# Reading side-chain replacements in a nanobody against an NTF2 family protein

The target, a nuclear transport factor 2 (NTF2) family protein from Bacteroidota: MNKMKILTIVLLSLLSCKLSAQQQDKELIKQTIEIYFDGWMTGDTSKIGKVMHSTCNLKTIKENEVVVIDRKSYLSRFKLRPKLENSFGRLISINVTGRTASAKCEIEIPERIFTDYFNMMKLNDEWYIVDKISTNILKIK

The starting nanobody: QLQLVESGGGLVQAGGSMRLSCAASRNLFLDTMGWHRQAPGKQRELVAKIIDDIITYADSVKGRFTISRDNTKNTVYLQMNSLKVEDTAVYYCAATELLVGADYWGQGTQVTVSS

A model of the two together, with the target as the first chain:
């Protein structure tokens, strides 16, 4: 086997290892987001709080102003409940670079669809939501 | 936790009027607010609701009841005119917390319409 064939095999092996690691991170991020969805649907703040980093804020627009809701205030709005009916969480896309990522998600309830953009970081081999921006639309119109 | 407090109920003669009020404990990101009622031995039913600018009335109250909302006070009102004995019920305030999609209910206020 000549030097060019050996170099090609080594480069393909390194690429295969990188793709496997990236796919593992996407799966871990999906698991973090599924915990968020389940916590949101049941009002379970132990689940939501587990995946929202202590620095996480929610930002949204109200009357052409950015409103910031910190993690503590956001969690305080939930009440434990039976899983919401006719409601769904959807993961739309994930982009990963090293120990940082972004994700686009939707939460659909009977009257509204929420679009959430998460910024995420990997800390101690776990992925956390470190920032959230959100909007929503009314389905009835 | 969001708290809803109803007021304004009581006894009224048929053909009379009454105004219910419901105050929410915070003013940020409330979505739907409205009124439901439950007569003795019957299921709770929608009376009126506001979501954004859209108002919905039950057929049985159209033209007699008017719902309104004061967002500066996080308060919803139900003006009830031309009251009938069949309007006798416990009236419950309801609201949806927008950011978390949660429904909240007040403790209810009794409305009794006498003939």
């Amino acid at each position: 086997m000549n030097k060019m064939k050996i170099l090609t095999i080594v480069l393909l092996s390194l690429l295969s290892c990188k793709l496997s690691a990236q796919q593992q991170d996407k799966e871990l991020i999906k698991q973090t987001i599924e915990i968020y969805f389940d916590g949101w649907m049941t009002g379970d703040t132990s689940k939501i709080g587990k995946v929202m980093h202590s620095t996480c804020n929610l930002k949204t627009i109200k009357e052409n102003e950015v409103v910031v809701i910190d993690r503590k205030s956001y969690l305080s709005r939930f009440k434990l409940r039976p899983k919401l009916e006719n409601s769904f969480g959807r993961l739309i896309s994930i982009n990963v670079t090293g120990r940082t990522a972004s994700a686009k998600c939707e939460i659909e309830i009977p009257e509204r669809i929420f679009t959430d953009y998460f910024n995420m970081m990997k800390l101690n081999d776990e992925w956390y939501i470190v920032d959230k921006i959100s909007t929503n639309i009314l389905k009835i119109k | 936790q969001l708290q809803l407090v109803e007021s304004g109920g009581g006894l009224v003669q048929a053909g009379g009027s009454m105004r219910l009020s419901c105050a929410a404990s915070r003013n940020l990101f409330l979505d739907t607010m409205g009124w439901h009622r439950q007569a003795p031995g019957k299921q709770r039913e929608l009376v009126a609701k506001i979501i954004d600018d859209i108002i919905t009335y039950a057929d049985s109250v159209k033209g007699r009841f008017t719902i309104s909302r004061d967002n500066t006070k996080n308060t919803v009102y139900l003006q009830m005119n031309s009251l009938k004995v069949e309007d006798t019920a416990v009236y419950y305030c309801a609201a949806t917390e927008l950011l978390v999609g949660a429904d909240y209910w007040g403790q209810g206020t009794q409305v009794t319409v006498s003939s």

The target's site combines helix residues such as Trp40, Tyr74 and Arg77, strand residues such as Lys62, Ile109, Arg112 and Phe114, and the loop residues Phe78, Lys79 and Arg81. It mixes hydrophobic surface with positive charge, and all three CDR loops of the starting nanobody touch it. Numbering is sequential along each chain and follows no antibody scheme.

All structures and outcomes here are a model's predictions, plausible but untested by experiment. Each candidate is made from the current lead, the best design so far, and compared with it. Replacements are always in the binder.

## Candidate 1

What happens when the starting design takes Thr32→Tyr in CDR1 and Val100→Glu in CDR3?

Result: Computed binding goes down sharply, and the model cannot place the binder reliably. Thr32 has no stable target contact, whereas Val100 rests against target Arg77 and Phe78. Burying a charge there may be costly, but the tyrosine could also be responsible.

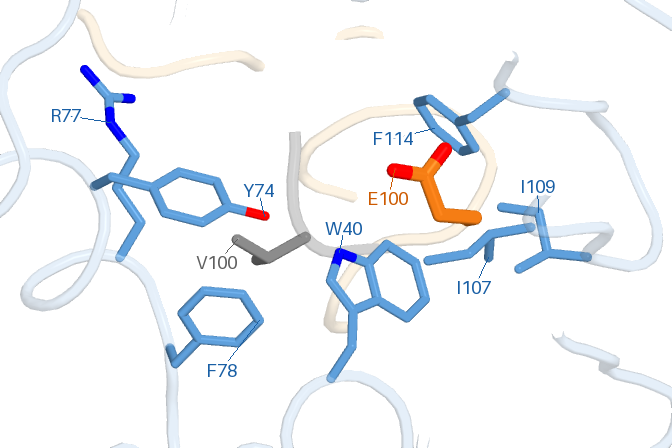
Val100→Glu laid onto the earlier pose near target Trp40, Arg77 and Phe78, with the old side chain gray, the new one orange and target residues blue. In every panel, a dashed line is a polar contact in that particular model; the discussion ignores those that don't recur across predictions.

## Candidate 2

How does the design respond to Glu97→Asp, which shortens an acidic side chain in CDR3?

Result: Computed binding goes up. Aspartate keeps the salt bridge to target Arg77 and also packs against that residue, suggesting a snugger fit. CDR1 adjusts too: binder Leu30 and the backbone of Phe29 gain contacts with target Lys62, while Asp31 loses its salt bridge to target Arg112. This candidate becomes the current lead.

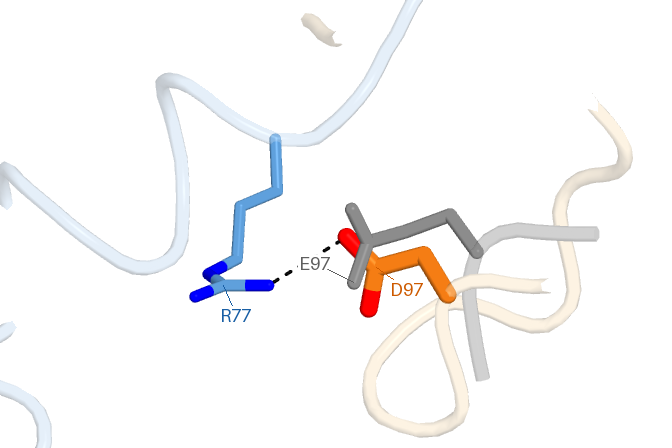
Glu97→Asp beside target Arg77.

## Candidate 3

What does Val100→Thr do, adding a hydroxyl to CDR3 with little change of shape?

Result: Computed binding holds about level. Like valine, threonine touches target Arg77 and Phe78 and makes a backbone hydrogen bond to target Arg81. Its contact with target Tyr74 is lost, as is binder Gly101's bond to Arg81, but gains such as a salt bridge from binder Asp31 to Arg77 may compensate. The current lead keeps valine.

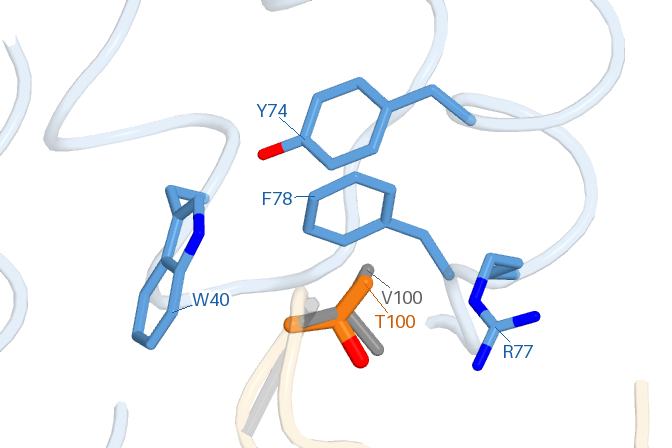
Val100→Thr among target Trp40, Tyr74, Arg77 and Phe78.

## Candidate 4

Does a smaller hydrophobic residue in CDR3, Leu98→Val, make a difference?

Result: There is no appreciable change in computed binding. Leucine lies against target Arg112, and valine keeps that contact while also touching target Phe114. Elsewhere, binder Leu99 loses contact with target Tyr74, and Asp52 its salt bridge to target Lys62. Either aliphatic residue seems adequate, and Leu98 stays.

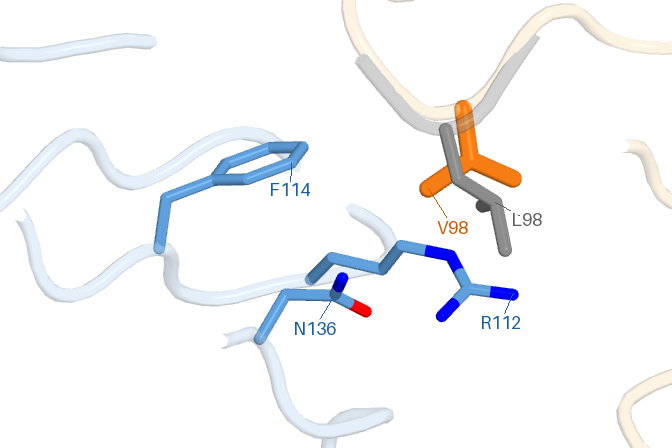
Leu98→Val with target Arg112, Phe114 and Asn136.

## Candidate 5

What follows from placing another acid in CDR1 with Thr32→Glu?

Result: Computed binding stays much the same. Threonine only grazes target Arg112, while glutamate forms a salt bridge with it. The attraction may just repay the cost of drawing both charges away from water. The replacement is not carried forward.

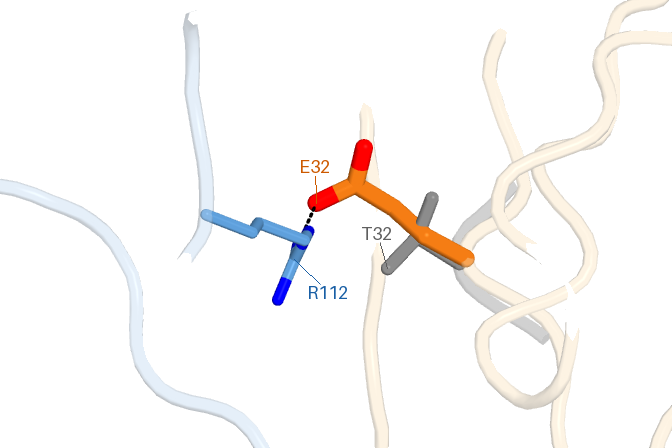
Thr32→Glu beside target Arg112.

## Candidate 6

How does CDR3 take Leu98→Tyr together with Val100→Pro?

Result: Computed binding goes far down, and the binder shifts on the target. Position 98 trades target Arg112 for Phe114. Position 100 leaves target Tyr74, Arg77 and Phe78 for Leu84 and Ile109, losing its backbone hydrogen bond to Arg81. Proline's rigidity, tyrosine's bulk or both may distort the loop.

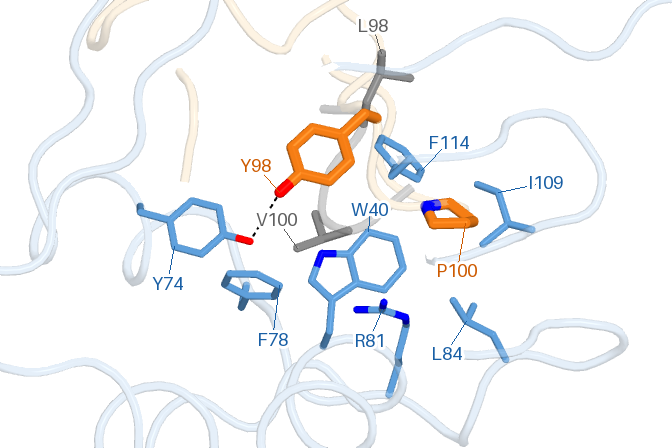
Val100→Pro and Leu98→Tyr, with the old binder laid onto the new pose, near target Phe78, Leu84, Ile109 and Phe114.

## Candidate 7

What is the effect of Asp52→Glu in CDR2 combined with Val100→Tyr in CDR3?

Result: The pair sends computed binding steeply down, leaving no dependable model of the complex. In the current lead, Asp52 pairs with target Lys62, and Val100 fits against target Tyr74, Arg77 and Phe78. Tyrosine may be too large for that space, though the longer acid cannot be ruled out as a cause.

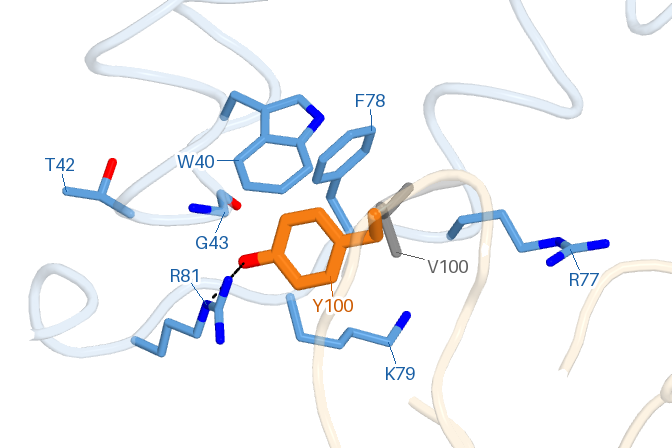
Val100→Tyr near target Trp40, Arg77, Phe78 and Arg81.

## Candidate 8

How does Phe29→Ile in CDR1 fare alongside Val100→Thr?

Result: Computed binding scarcely moves. Isoleucine still touches target Lys62, but position 29 loses its backbone bond to that residue and its contact with target Val67. Thr100 behaves as in candidate 3, and binder Asp103 gains a backbone bond to target Lys79. The aromatic ring at 29 appears dispensable here. Neither replacement is kept.

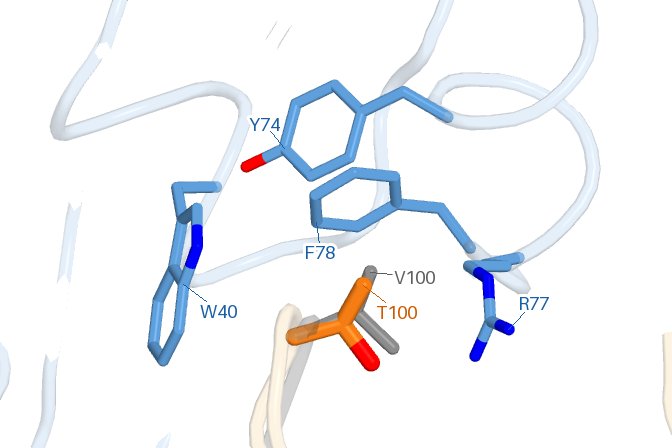
Val100→Thr with target Trp40, Tyr74, Arg77 and Phe78.

## Candidate 9

What happens with two larger CDR3 side chains, Asp97→Trp and Val100→Arg?

Result: Computed binding goes down, and the binder adopts a different pose. Trp97 gives up the salt bridge to target Arg77 and lies against target Trp40, Tyr74, Arg77 and Phe78, largely the surface Val100 covers in the current lead. Arg100 touches target Leu84 instead. The new packing apparently fails to offset the lost salt bridge and position 100's lost backbone bond, though the replacements cannot be judged separately.

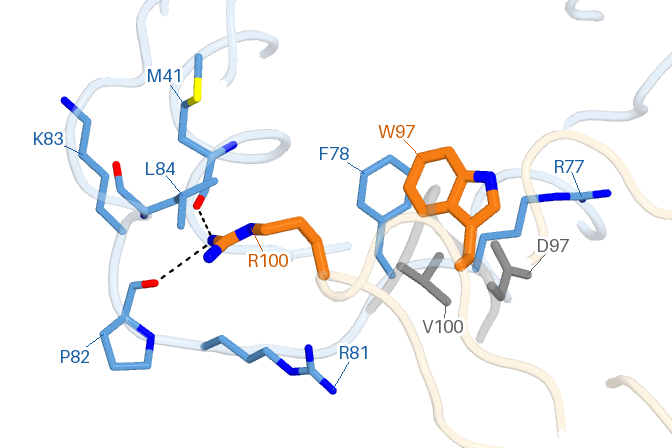
Val100→Arg and Asp97→Trp, with the old binder laid onto the new pose, near target Arg77, Phe78, Arg81 and Leu84.

## Candidate 10

What do neighboring aromatic residues in CDR3, Leu98→Trp and Leu99→Tyr, bring?

Result: Computed binding goes down by a wide margin, and no trustworthy pose emerges. In the current lead, Leu98 touches target Arg112, while Leu99 nestles against target Ile69, Tyr74 and Arg77 and bonds through its backbone to Trp40. The larger rings may overfill this region, but their separate effects are unknown.

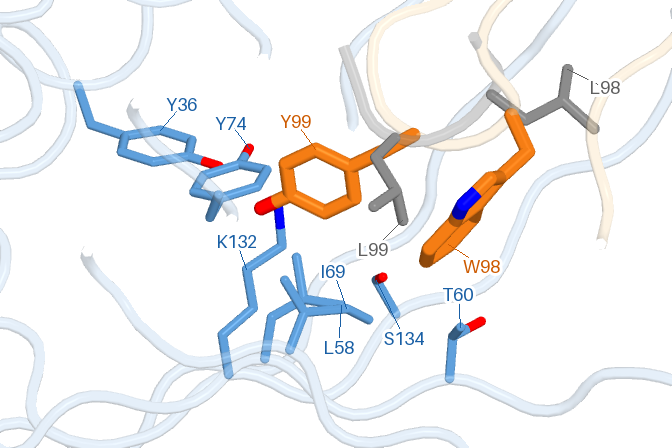
Leu99→Tyr and Leu98→Trp laid onto the earlier pose near target Leu58, Thr60, Ile69 and Tyr74.

## Candidate 11

How does the design fare with Val100→Thr and Gly101→Ile in CDR3?

Result: With this pair, computed binding goes up. Glycine offers only a backbone hydrogen bond to target Arg81. Isoleucine preserves it and reaches the hydrophobic target residues Trp40, Ile109 and Phe114. Thr100 adds a hydrogen bond to the backbone of target Arg77, and binder Ala102 and Asp103 engage target Lys79.

Because Val100→Thr alone is neutral, the gain probably comes from isoleucine covering nonpolar surface, perhaps with help from threonine. Both replacements join Asp97 in the current lead.

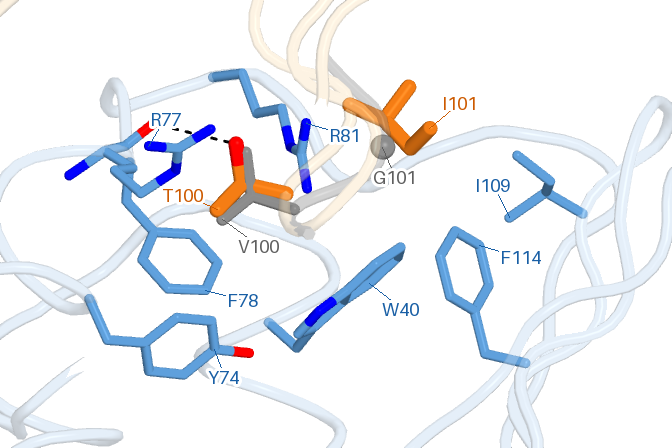
Val100→Thr and Gly101→Ile among target Trp40, Arg77, Arg81, Ile109 and Phe114.

## Candidate 12

What if the same two positions take Thr100→Tyr and Ile101→Glu?

Result: Computed binding goes down heavily, and the binder's placement becomes uncertain. A large ring replaces the compact residue next to target Arg77 and Phe78, and a charge replaces the hydrocarbon facing target Trp40, Ile109 and Phe114. Crowding and charge burial are both plausible causes.

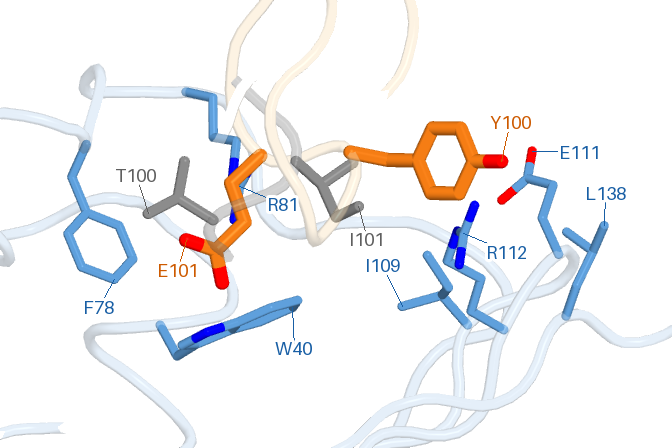
Ile101→Glu and Thr100→Tyr laid onto the earlier pose near target Trp40, Phe78, Arg81 and Ile109.

## Candidate 13

Does trimming a CDR2 side chain with Ile51→Val matter?

Result: Computed binding is essentially unchanged. Isoleucine only brushes target Arg112 and Leu138, and valine brushes Arg112 alone, so there is probably little to lose. Ile51 stays.

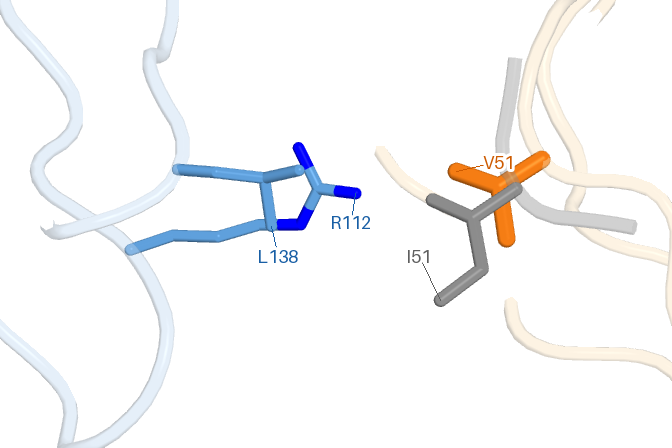
Ile51→Val with target Arg112 and Leu138.

## Candidate 14

What comes of Ile54→Arg in CDR2 paired with Leu98→Val in CDR3?

Result: The pair leaves computed binding about where it is. Neither residue at 54 makes lasting contact with the target, which may explain why a positive charge is tolerated there. Valine at 98 keeps leucine's contact with target Arg112. Neither replacement is adopted.

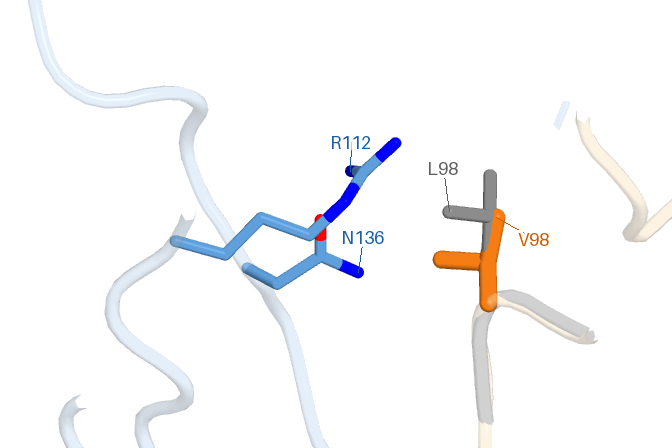
Leu98→Val near target Arg112 and Asn136.

## Candidate 15

What does Leu98→Val do alone, now that the current lead carries Thr100 and Ile101?

Result: Again, computed binding holds steady. Valine takes leucine's place against target Arg112, and binder Ile51 settles against target Leu138 without evident benefit. As in candidate 4, the two side chains seem interchangeable, and leucine stays.

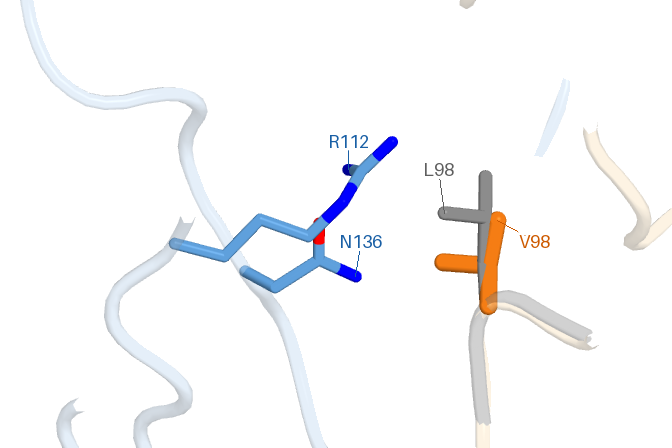
Leu98→Val beside target Arg112 and Asn136.

## What the target wants from a binder

The best design is candidate 11, carrying Glu97→Asp, Val100→Thr and Gly101→Ile. Its computed binding is far above that of the starting nanobody, although the interface is predicted with only moderate confidence.

Its sequence: QLQLVESGGGLVQAGGSMRLSCAASRNLFLDTMGWHRQAPGKQRELVAKIIDDIITYADSVKGRFTISRDNTKNTVYLQMNSLKVEDTAVYYCAATDLLTIADYWGQGTQVTVSS

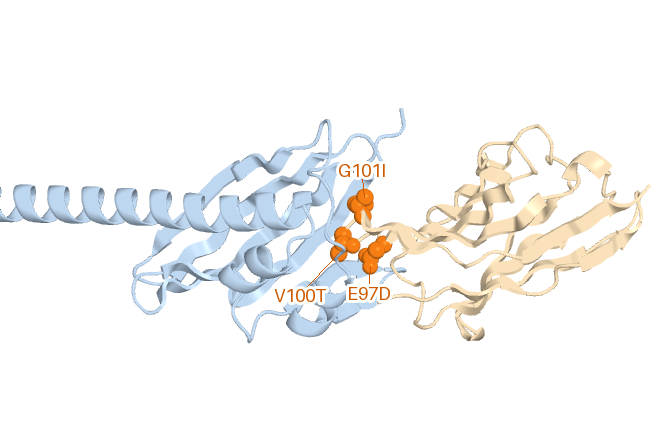
The whole final complex, with the target pale blue, the binder pale orange and side chains that differ from the start as orange spheres.

The predictions favor an interface carried by binder positions 97 to 101 in CDR3. They favor a short acid at 97, paired with target Arg77, and a moderate aliphatic residue at 98, leucine or valine, against target Arg112. Leucine at 99 fits against target Tyr74 and Arg77. Position 100 suits a small branched residue, valine or threonine, beside target Phe78, and 101 suits hydrophobic isoleucine facing target Trp40, Ile109 and Phe114. Backbone hydrogen bonds to target Trp40, Lys79 and Arg81 support the loop.

CDR1 and CDR2 appear more forgiving at positions 29, 32, 51 and 54, where some replacements, even one adding a salt bridge, leave predicted binding level. The predictions argue against large aromatics at 97 to 100, proline or charge at 100, and an acid at 101, though each warning rests on paired replacements. Despite the site's positive charge, they favor compact, close-fitting side chains in CDR3 over simply adding acids.